# Side-chain replacements in a minibinder for an AsnC-family regulator

A site that combines a β-strand, hydrophobic side chains and charged groups poses a mixed chemical problem: a binder must match backbone hydrogen bonds and cover nonpolar surface without leaving buried polar atoms unpaired. The target here, a bacterial transcriptional regulator of the AsnC family, presented such a site to a 94-residue minibinder.

Target sequence: MAAEKKEIDEIDRKIILDLQEDARRPYKDIAAKLAISEGTVKNRVTRLLQRGVLKLEARVDPFALPHKIPAIVGVNLKDRNHDEIMRQIEKIPEVTGVWNASGHFDLFFEIMVDSLDELNEILFKKDLKAIGGISYTETFIILSSTTKYFKLS

Starting design: SNMSPEELRKYLMGRSVGEIIRVLLEEMEEHGVDPSQMRLTIATPNEKGVIVRLKVNKNYQVEIVILKDDLEEKAKDMLIDGIIDVIENGAKSQ

This is the structural model for those sequences.
């Protein structure tokens, strides 16, 4: 299988690496470092963003926010298509990431909430319940992390 | 601080769960209990039941089943019980 729309070349890779060091770096400076035109850098970044290969966004350390509870939720499904359920979970505002993984859970999602009552509302009473097709969840409270940053919710 | 268990519970019940979790981790470290052993999980095996599990170490593991609301308060009580256990027994093998 080919990931046709998301292929990157060596120039794209170098631009991505530079932006990973400092996402605010001006395209002019990236262009000078790579010995290519600023227009080329701009066009490459625009294309990477449009294709969803690259994403630039602000994120926060959840542990700088003492009231926040970051968690990972493992989900087992009854009979539903993983892709459809993942897309619906992604729409939940407090959810910061969703993925399909091998193991005894069908999918996982990351969530950041202000209380366990809020978590209970999302999982048991409202958002996740409304999606349906879920047989089991298990929530793992994240106690610390070294480099994981979250979308502010 | 030398708060009684009753005073400590009253104080902690007024704080957020996130803050209480951090107190538990701090007390574990203070009393020689490896904080990396701590586990807090919330399982929903069906739409009606919630199971909360707290493990502080091999000698302190608690599970509660919550069929209705009050997850927040019951989880706080469970966490606070864990904190009290760590303060009273953390330096000693149980």
């Amino acid at each position: 299988m080919a990931a046709e729309k998301k292929e990157i070349d060596e120039i794209d890779r170098k631009i991505i690496l530079d932006l990973q060091e400092d996402a605010r770096r001006p395209y002019k400076d990236i262009a000078a470092k790579l010995a290519i035109s600023e227009g080329t850098v701009k066009n490459r970044v625009t294309r990477l963003l449009q294709r969803g290969v690259l994403k630039l966004e602000a994120r926060v350390d959840p542990f700088a926010l003492p009231h926040k509870i970051p968690a990972i939720v493992g989900v087992n499904l009854k009979d539903r298509n993983h892709d459809e359920i993942m897309r619906q979970i992604e729409k939940i505002p407090e959810v910061t990431g969703v993925w399909n993984a091998s193991g005894h859970f069908d999918l996982f999602f990351e969530i950041m909430v202000d209380s366990l009552d809020e978590l209970n509302e999302i999982l048991f009473k409202k958002d996740l319940k409304a999606i349906g097709g879920i047989s089991y969840t298990e929530t793992f409270i994240i106690l610390s992390s070294t480099t994981k940053y979250f979308k502010l919710s | 601080s030398n708060m009684s268990p009753e005073e400590l519970r009253k104080y902690l019940m007024g704080r957020s769960v996130g803050e209480i979790i951090r107190v538990l981790l701090e007390e574990m470290e203070e009393h020689g209990v490896d904080p990396s052993q701590m586990r807090l999980t919330i399982a929903t095996p069906n739409e009606k039941g919630v199971i909360v599990r707290l493990k502080v170490n091999k000698n302190y593991q608690v599970e509660i089943v919550i069929l209705k609301d009050d997850l927040e308060e019951k989880a706080k009580d469970m966490l606070i019980d864990g904190i009290i256990d760590v303060i009273e027994n953390g330096a000693k093998s149980q």

All structures and outcomes were computed from predicted models of the interface, and none was measured.

In the starting model, the binder's first strand paired with the target strand running from Tyr136 to Ile141. Its second helix lay against the target loop around Pro66 and against target Leu143, while its third helix and the preceding loop met the target's helical surface between Leu116 and Lys125. Each trial made several replacements in the best binder so far, called the baseline.

## The loops and the second helix

Trial 1 put lysine in place of Arg15, in a binder loop, and asparagine in place of His31, in the second helix. Neither original residue had a persistent target contact. In short, the prediction was better binding, and both replacements were kept. The new side chains also made no lasting contact, although binder Arg22 gained a hydrogen bond to the backbone of target Leu65. Any benefit was presumably indirect.

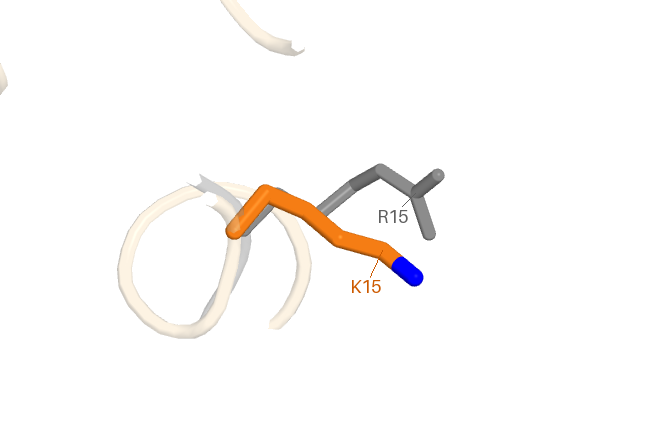
Lysine in place of Arg15, with the old side chain gray and the new one orange; target residues, blue in close-ups, are too distant to appear. In every panel, a dashed line is a polar contact in that particular model; the text follows the consensus of the predictions, so the two can differ.

Trial 2 placed alanine at Met38, which had rested against target Leu143, and leucine at binder Lys68, a loop residue that touched target Phe124 and hydrogen-bonded through its backbone to target Asn120. According to the prediction, the pair made the binder better at holding the target, and it entered the baseline. Leu68 kept both interactions and added packing against Asn120, while Ala38 only grazed Leu143. A few contacts elsewhere were lost, including that of binder Ser16 with target His67. The nonpolar leucine may have fitted the helical surface well enough to outweigh these losses, but its effect was not isolated.

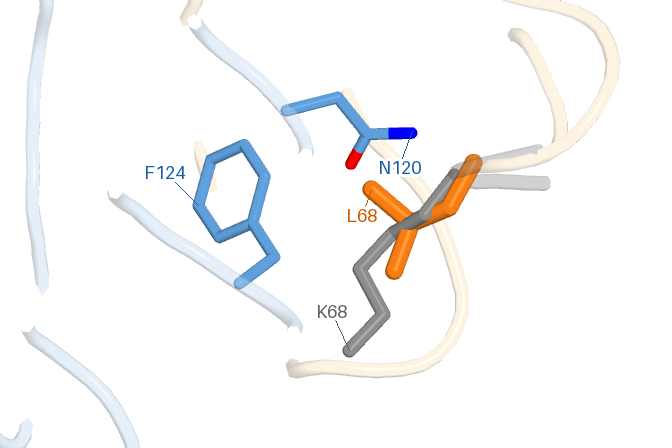
Leucine in place of binder Lys68, beside target Asn120 and Phe124.

Trial 3 introduced serine for Arg22, tyrosine for Pro45, lysine for Leu68 and aspartate for Glu72. Arg22 had hydrogen-bonded to the target backbone at Pro62, Phe63, Leu65 and Lys68, and Glu72 to that at Leu116 and Asp117. Pro45 had brushed target Tyr136, and Leu68 had covered target Asn120 and Phe124. The set was likely a major setback. No reliable binding arrangement emerged, perhaps because the shorter serine and aspartate could not reach the target backbone.

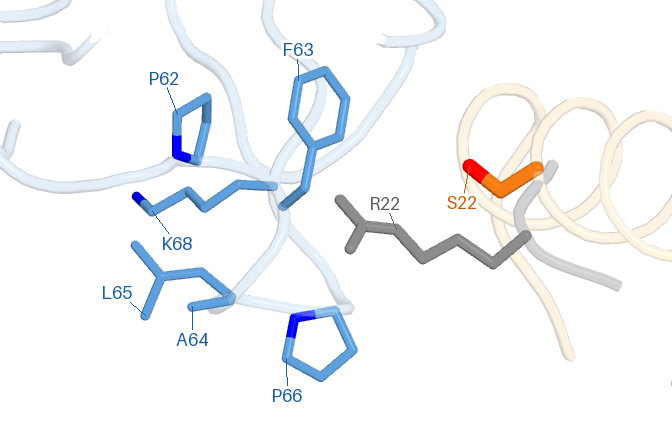
Serine in place of Arg22, overlaid on the baseline pose near target Pro62, Phe63, Leu65 and Lys68.

Trial 4 put isoleucine in place of Glu19, which lay against target Pro66, and leucine in place of Glu47, a loop residue with no regular target partner. With these replacements, the modelled interaction was severely undermined. The binder could not be placed with confidence, and the modest original contacts did not explain so large an effect.

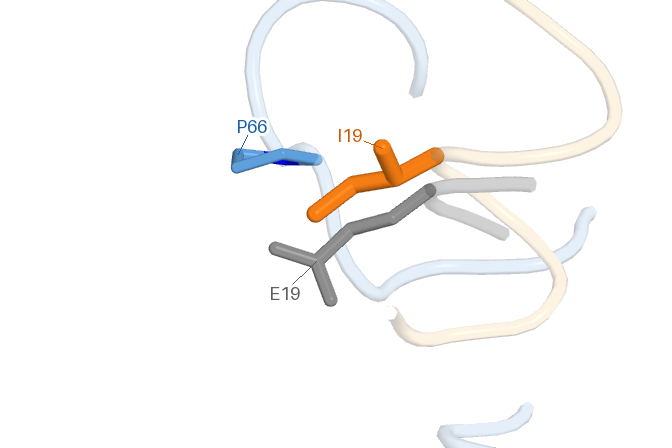
Isoleucine in place of Glu19, next to target Pro66.

Trial 5 tested tyrosine at Glu19 and lysine at Arg22, both facing the target's Pro66 loop from the second helix. The likely result was worse binding. Tyr19 made only glancing contact with Pro66, and Lys22 skimmed the loop without arginine's hydrogen bonds. Since lysine preserves the positive charge, this suggested a need for the guanidinium group, which can donate to several backbone carbonyls at once, although the tyrosine may have contributed.

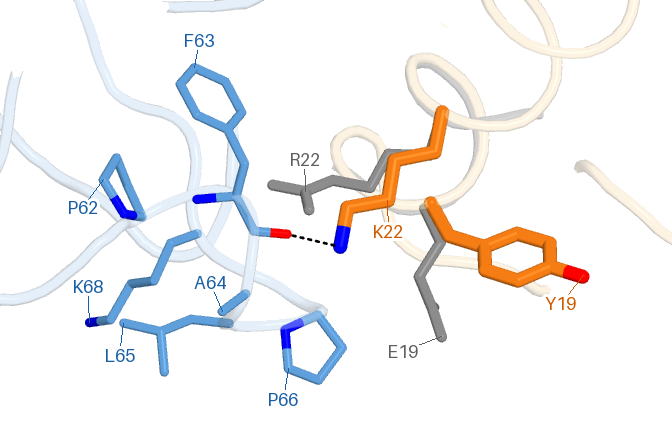
Lysine in place of Arg22 and tyrosine in place of Glu19, with target Pro62 through Pro66 and Lys68.

Trial 6 placed methionine at Leu68, the partner of target Asn120 and Phe124, and asparagine at Asp69, which formed a salt bridge with target Lys125. The prediction had this binder holding the target far less well. Met68 still touched Phe124 but lost Asn120, and Asn69 scarcely reached Lys125, although binder Ser16 regained target His67. Removing the charge and exchanging leucine for a more flexible side chain probably loosened this loop.

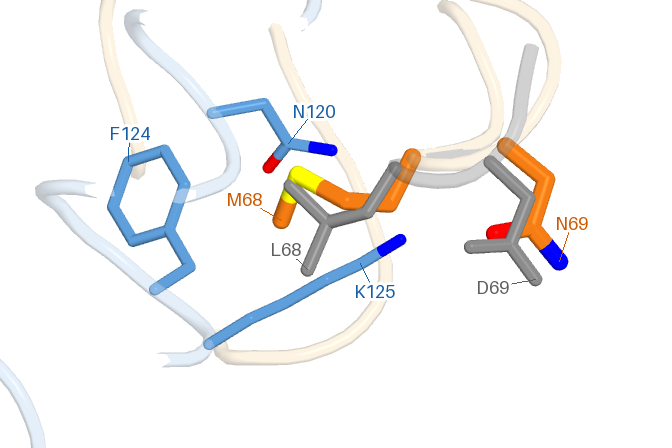
Methionine in place of Leu68 and asparagine in place of Asp69, with target Asn120, Phe124 and Lys125.

Trial 7 put glutamate in place of Arg22, the hydrogen-bond donor to the target loop, and serine in place of Ala43, which sat against target Glu138. This was likely a large step backward, and it yielded no dependable model of the complex. A carboxylate cannot donate hydrogen bonds to carbonyl oxygens and would tend to repel them, a plausible cause that could not be separated from the serine's effect.

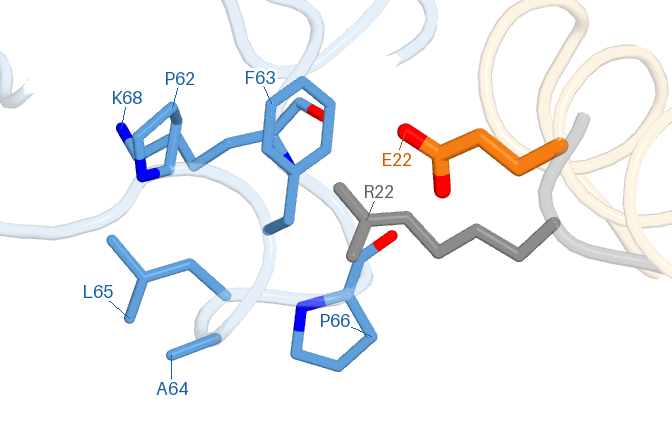
Glutamate in place of Arg22, superimposed on the baseline pose beside target Pro62 through Pro66 and Lys68.

## The paired strand and its flanking helices

Trial 8 introduced tryptophan for Leu40, which met target Ile141 through both backbone hydrogen bonding and side-chain packing, and leucine for Glu72, the third-helix partner of target Leu116 and Asp117. Owing to the pair, the computed interaction was greatly weakened, and the binder's position became uncertain. The indole may have been too bulky, and a leucine side chain could not supply glutamate's hydrogen bonds.

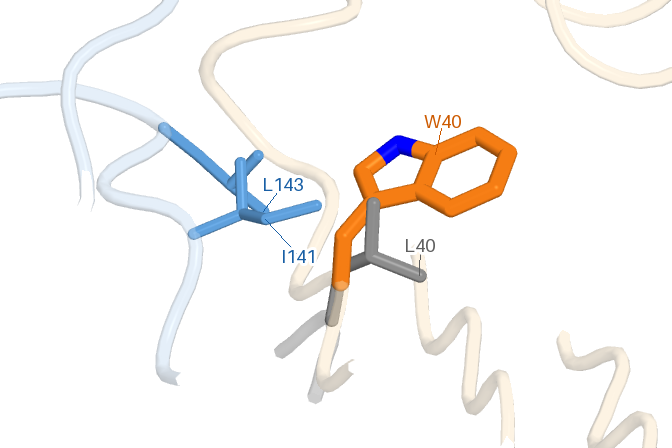
Tryptophan in place of Leu40, with target Ile141 and Leu143.

Trial 9 put alanine in place of Gly18, valine in place of Pro45, arginine in place of Lys55 and threonine in place of Ala75. Gly18 had lightly touched the target loop around His67, Pro45 had grazed target Tyr136, and Ala75 had just reached target Leu116. Lys55 had no stable contact. On balance, better binding was predicted, and all four were carried forward.

Ala18 now rested against His67 and Thr75 against Leu116, whereas Val45 and Arg55 had no lasting target partner. Binder Ser16, Ala43 and Thr44 recovered contacts lost in trial 2, while Glu19 and Arg22 gave up packing against target Pro66 and Phe63, respectively. Slightly larger side chains at positions 18 and 75 plausibly filled small gaps, and alanine also favors a helix more than glycine does, but no single replacement could be credited.

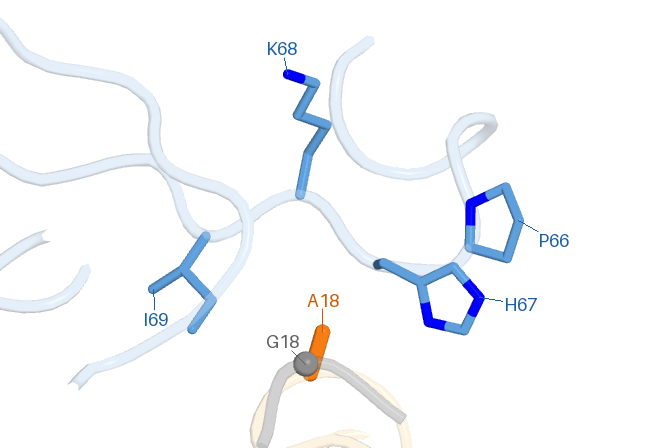
Alanine in place of Gly18, facing target Pro66, His67, Lys68 and Ile69.

Trial 10 placed valine at Leu40, opposite target Ile141, and glutamate at Leu68, beside target Asn120 and Phe124. According to the prediction, the binder became much worse at holding the target, and no trustworthy arrangement was found. Valine may have been too short to pack well. Glutamate may also have suited the aromatic ring less than either leucine or the long aliphatic stem of the original lysine.

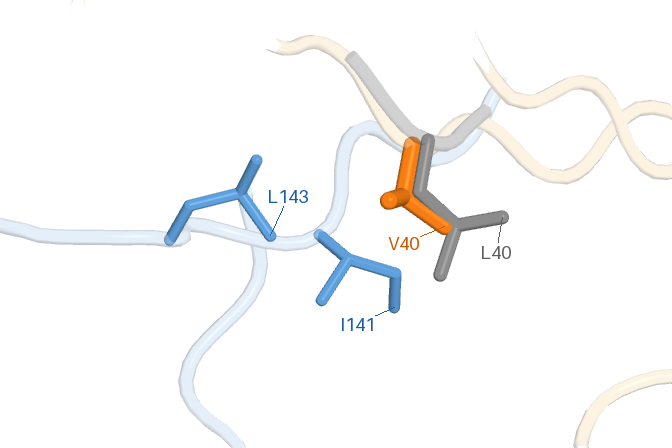
Valine in place of Leu40, with target Ile141 and Leu143.

Trial 11 introduced histidine for Ile21, alanine for Val50, valine for Leu68 and glutamate for Asp69. On the target, Ile21 had touched Leu143, Val50 and Leu68 had shared Phe124, and Asp69 had paired with Lys125. The combination was likely a serious setback. His21 and Val68 preserved their predecessors' contacts, but Ala50 and Glu69 lost theirs, and binder Ser16 and Thr44 lost hydrogen bonding to target His67 and the Thr137 backbone. Alanine was probably too small to reach Phe124, and the salt bridge appeared to depend on geometry as well as charge.

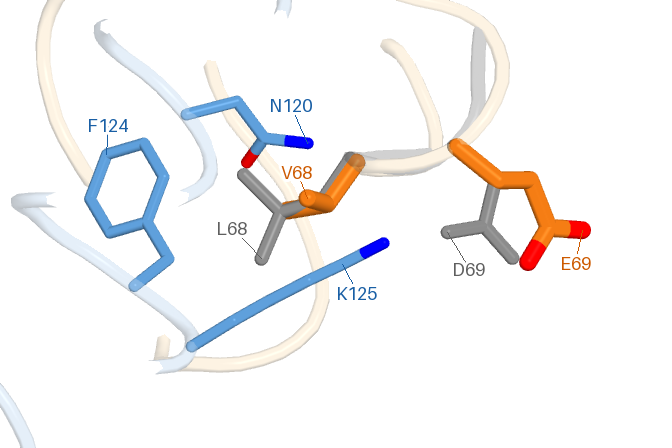
Valine in place of Leu68 and glutamate in place of Asp69, near target Asn120, Phe124 and Lys125.

Trial 12 put lysine in place of Arg39, which only skimmed target Leu143, and glutamine in place of Glu72, which bonded to the backbone of target Leu116 and Asp117 despite the latter's like charge. These replacements strongly undermined the predicted interaction, leaving no well-defined complex. Glutamine would have removed the repulsion, but a carboxylate is the stronger acceptor for backbone NH groups, and that may have mattered more.

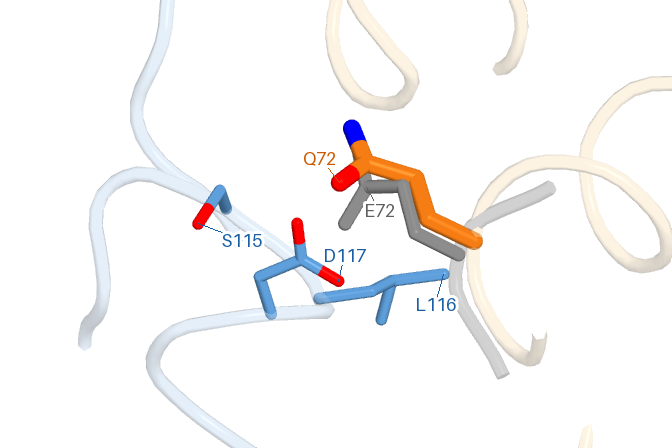
Glutamine in place of Glu72, with target Ser115, Leu116 and Asp117.

## The binder's sheet and neighboring positions

Trial 13 placed lysine at Ile42, whose backbone paired with target Thr139, and aspartate at Glu72, the partner of target Leu116 and Asp117. In brief, far worse binding was expected. The model settled on no reliable placement. Lysine would have brought a charge near the target's nonpolar Leu116 and Leu119, while aspartate, as in trial 3, may have offered the charge without the reach.

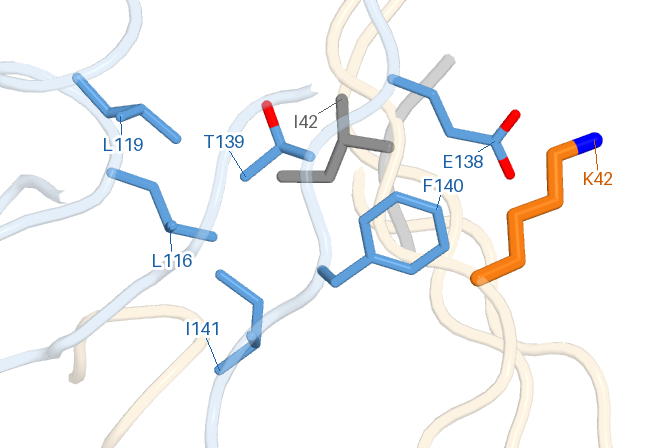
Lysine in place of Ile42, overlaid on the baseline pose among target Leu116, Leu119 and Glu138 through Ile141.

Trial 14 introduced aspartate for Thr41, which lay against target Phe140, and leucine for Thr44, which touched target Tyr136 and hydrogen-bonded to both the backbone and side chain of target Thr137. The binder was predicted to hold the target much more poorly, and its orientation was unresolved. Leucine lacks threonine's hydroxyl, and aspartate is a poor partner for a phenyl ring, so either could have disturbed the pairing.

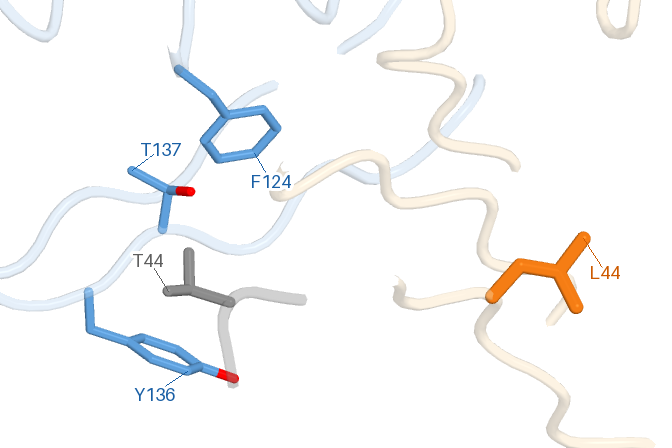
Leucine in place of Thr44, superimposed on the baseline pose with target Phe124, Tyr136 and Thr137.

Trial 15 put proline in place of both Ile42, paired with target Thr139, and Ala43, which touched target Tyr136 and Glu138. This was likely a severe loss, with no credible bound structure. Proline has no backbone NH and fits poorly within a β-strand, so consecutive prolines probably disrupted the strand itself.

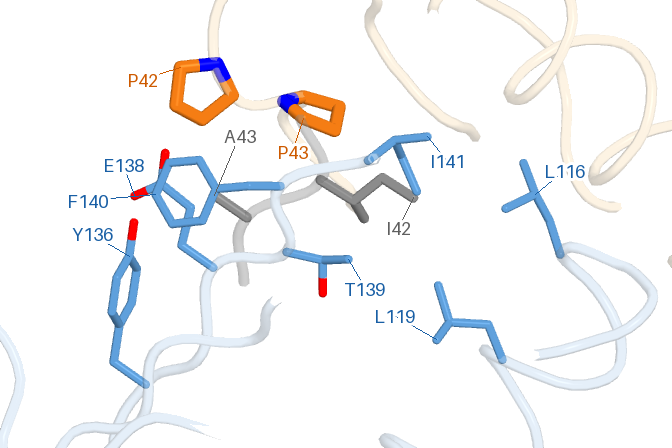
Prolines in place of Ile42 and Ala43, overlaid on the baseline pose beside target Tyr136 and Glu138 through Ile141.

Trial 16 introduced tyrosine for Leu25, aspartate for Leu40, leucine for Ile42 and lysine for Leu71. The first three had contacted target Leu143, Ile141 and Thr139, respectively, and Leu71 had leaned on target Leu116 and Asn120. Under these replacements, the modelled interaction was badly undermined, and new contacts could not be assigned. Placing charges at the hydrophobic positions 40 and 71 was a likely cause.

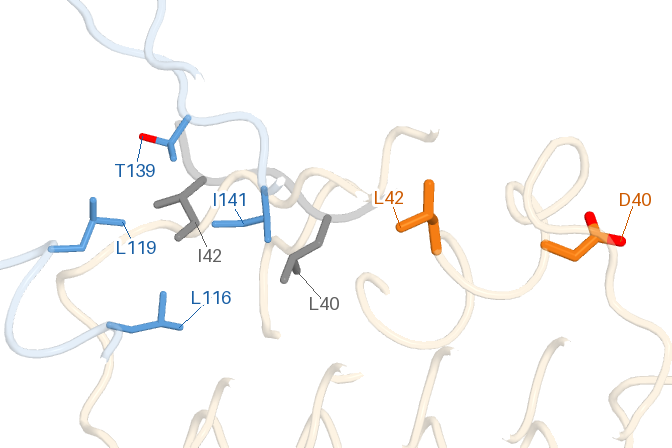
Leucine in place of Ile42 and aspartate in place of Leu40, laid over the baseline pose with target Leu116, Leu119, Thr139 and Ile141.

Trial 17 placed isoleucine at Ala38, threonine at Leu40, proline at Leu71 and valine at Glu72. Ala38 had grazed target Leu143, Leu40 had covered target Ile141, and the other two had engaged the target helix around Leu116. The upshot was far weaker predicted binding, without a convincing complex. Proline may have distorted the third helix, while valine removed the carboxylate and threonine offered less nonpolar surface.

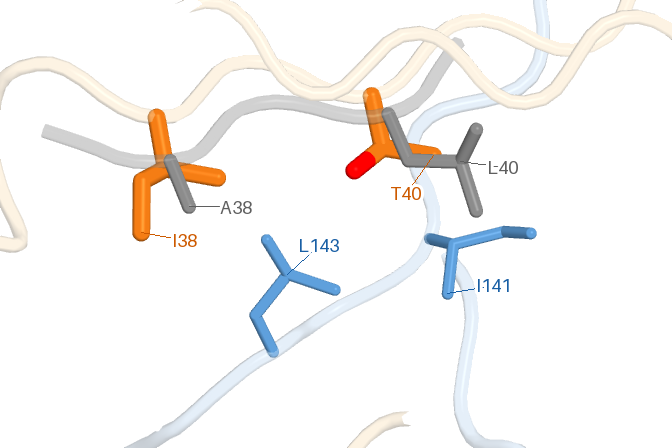
Threonine in place of Leu40 and isoleucine in place of Ala38, with target Ile141 and Leu143.

Trial 18 put serine in place of Gly49, in the second strand, and alanine in place of Ser93, in the third helix. Neither had touched the target consistently. According to the prediction, the pair improved the binder's hold, and both were retained. The new residues formed no persistent contacts that would explain the gain. They may have steadied the binder's own fold, since serine is less flexible than glycine and alanine favors helices.

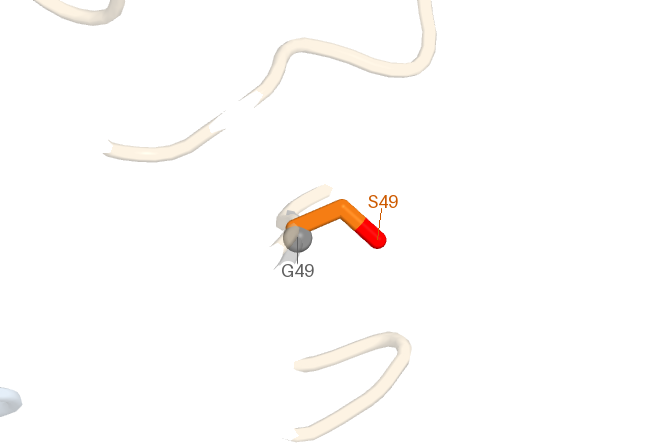
Serine in place of Gly49, with no target residue near enough to be shown.

## The complete interface

The design from trial 18 was the best overall, with a confidently modelled interface and far better predicted binding than the start. It carried Lys15, Ala18, Asn31, Ala38, Val45, Ser49, Arg55, Leu68, Thr75 and Ala93.

Final design: SNMSPEELRKYLMGKSVAEIIRVLLEEMEENGVDPSQARLTIATVNEKSVIVRLRVNKNYQVEIVILLDDLEEKTKDMLIDGIIDVIENGAKAQ

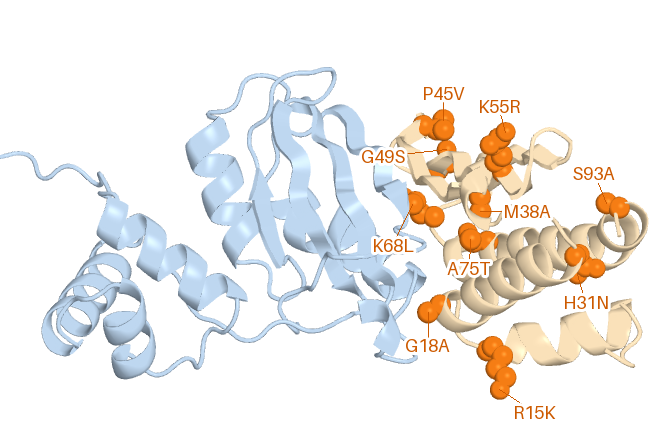
The final complex, with the target pale blue, the binder pale orange and side chains that differ from the start as orange spheres.

The predictions favored an unbroken binder strand from position 40 to 44, paired with target Thr137, Thr139 and Ile141. Its preferred side chains were nonpolar Leu40 and Ile42, Thr41 against target Phe140, a small Ala43, and a hydroxyl on Thr44. Around it, they favored aliphatic cover: binder Val17 and Leu71 on target Leu116, Ile21 and Leu25 on target Leu143, and Val50 and Leu68 on target Phe124, with the compact Ala18 and Thr75 filling gaps.

The favored polar anchors were arginine at binder position 22 for the target loop's backbone, aspartate at 69 for target Lys125, and glutamate at 72 for the backbone of target Leu116 and Asp117. Because replacements always came in groups, these individual preferences remained inferences. Taken together, the predictions argued against proline within the paired stretch, added charge in its hydrophobic contacts, a change of size at Leu40, and even conservative replacement of the polar anchors.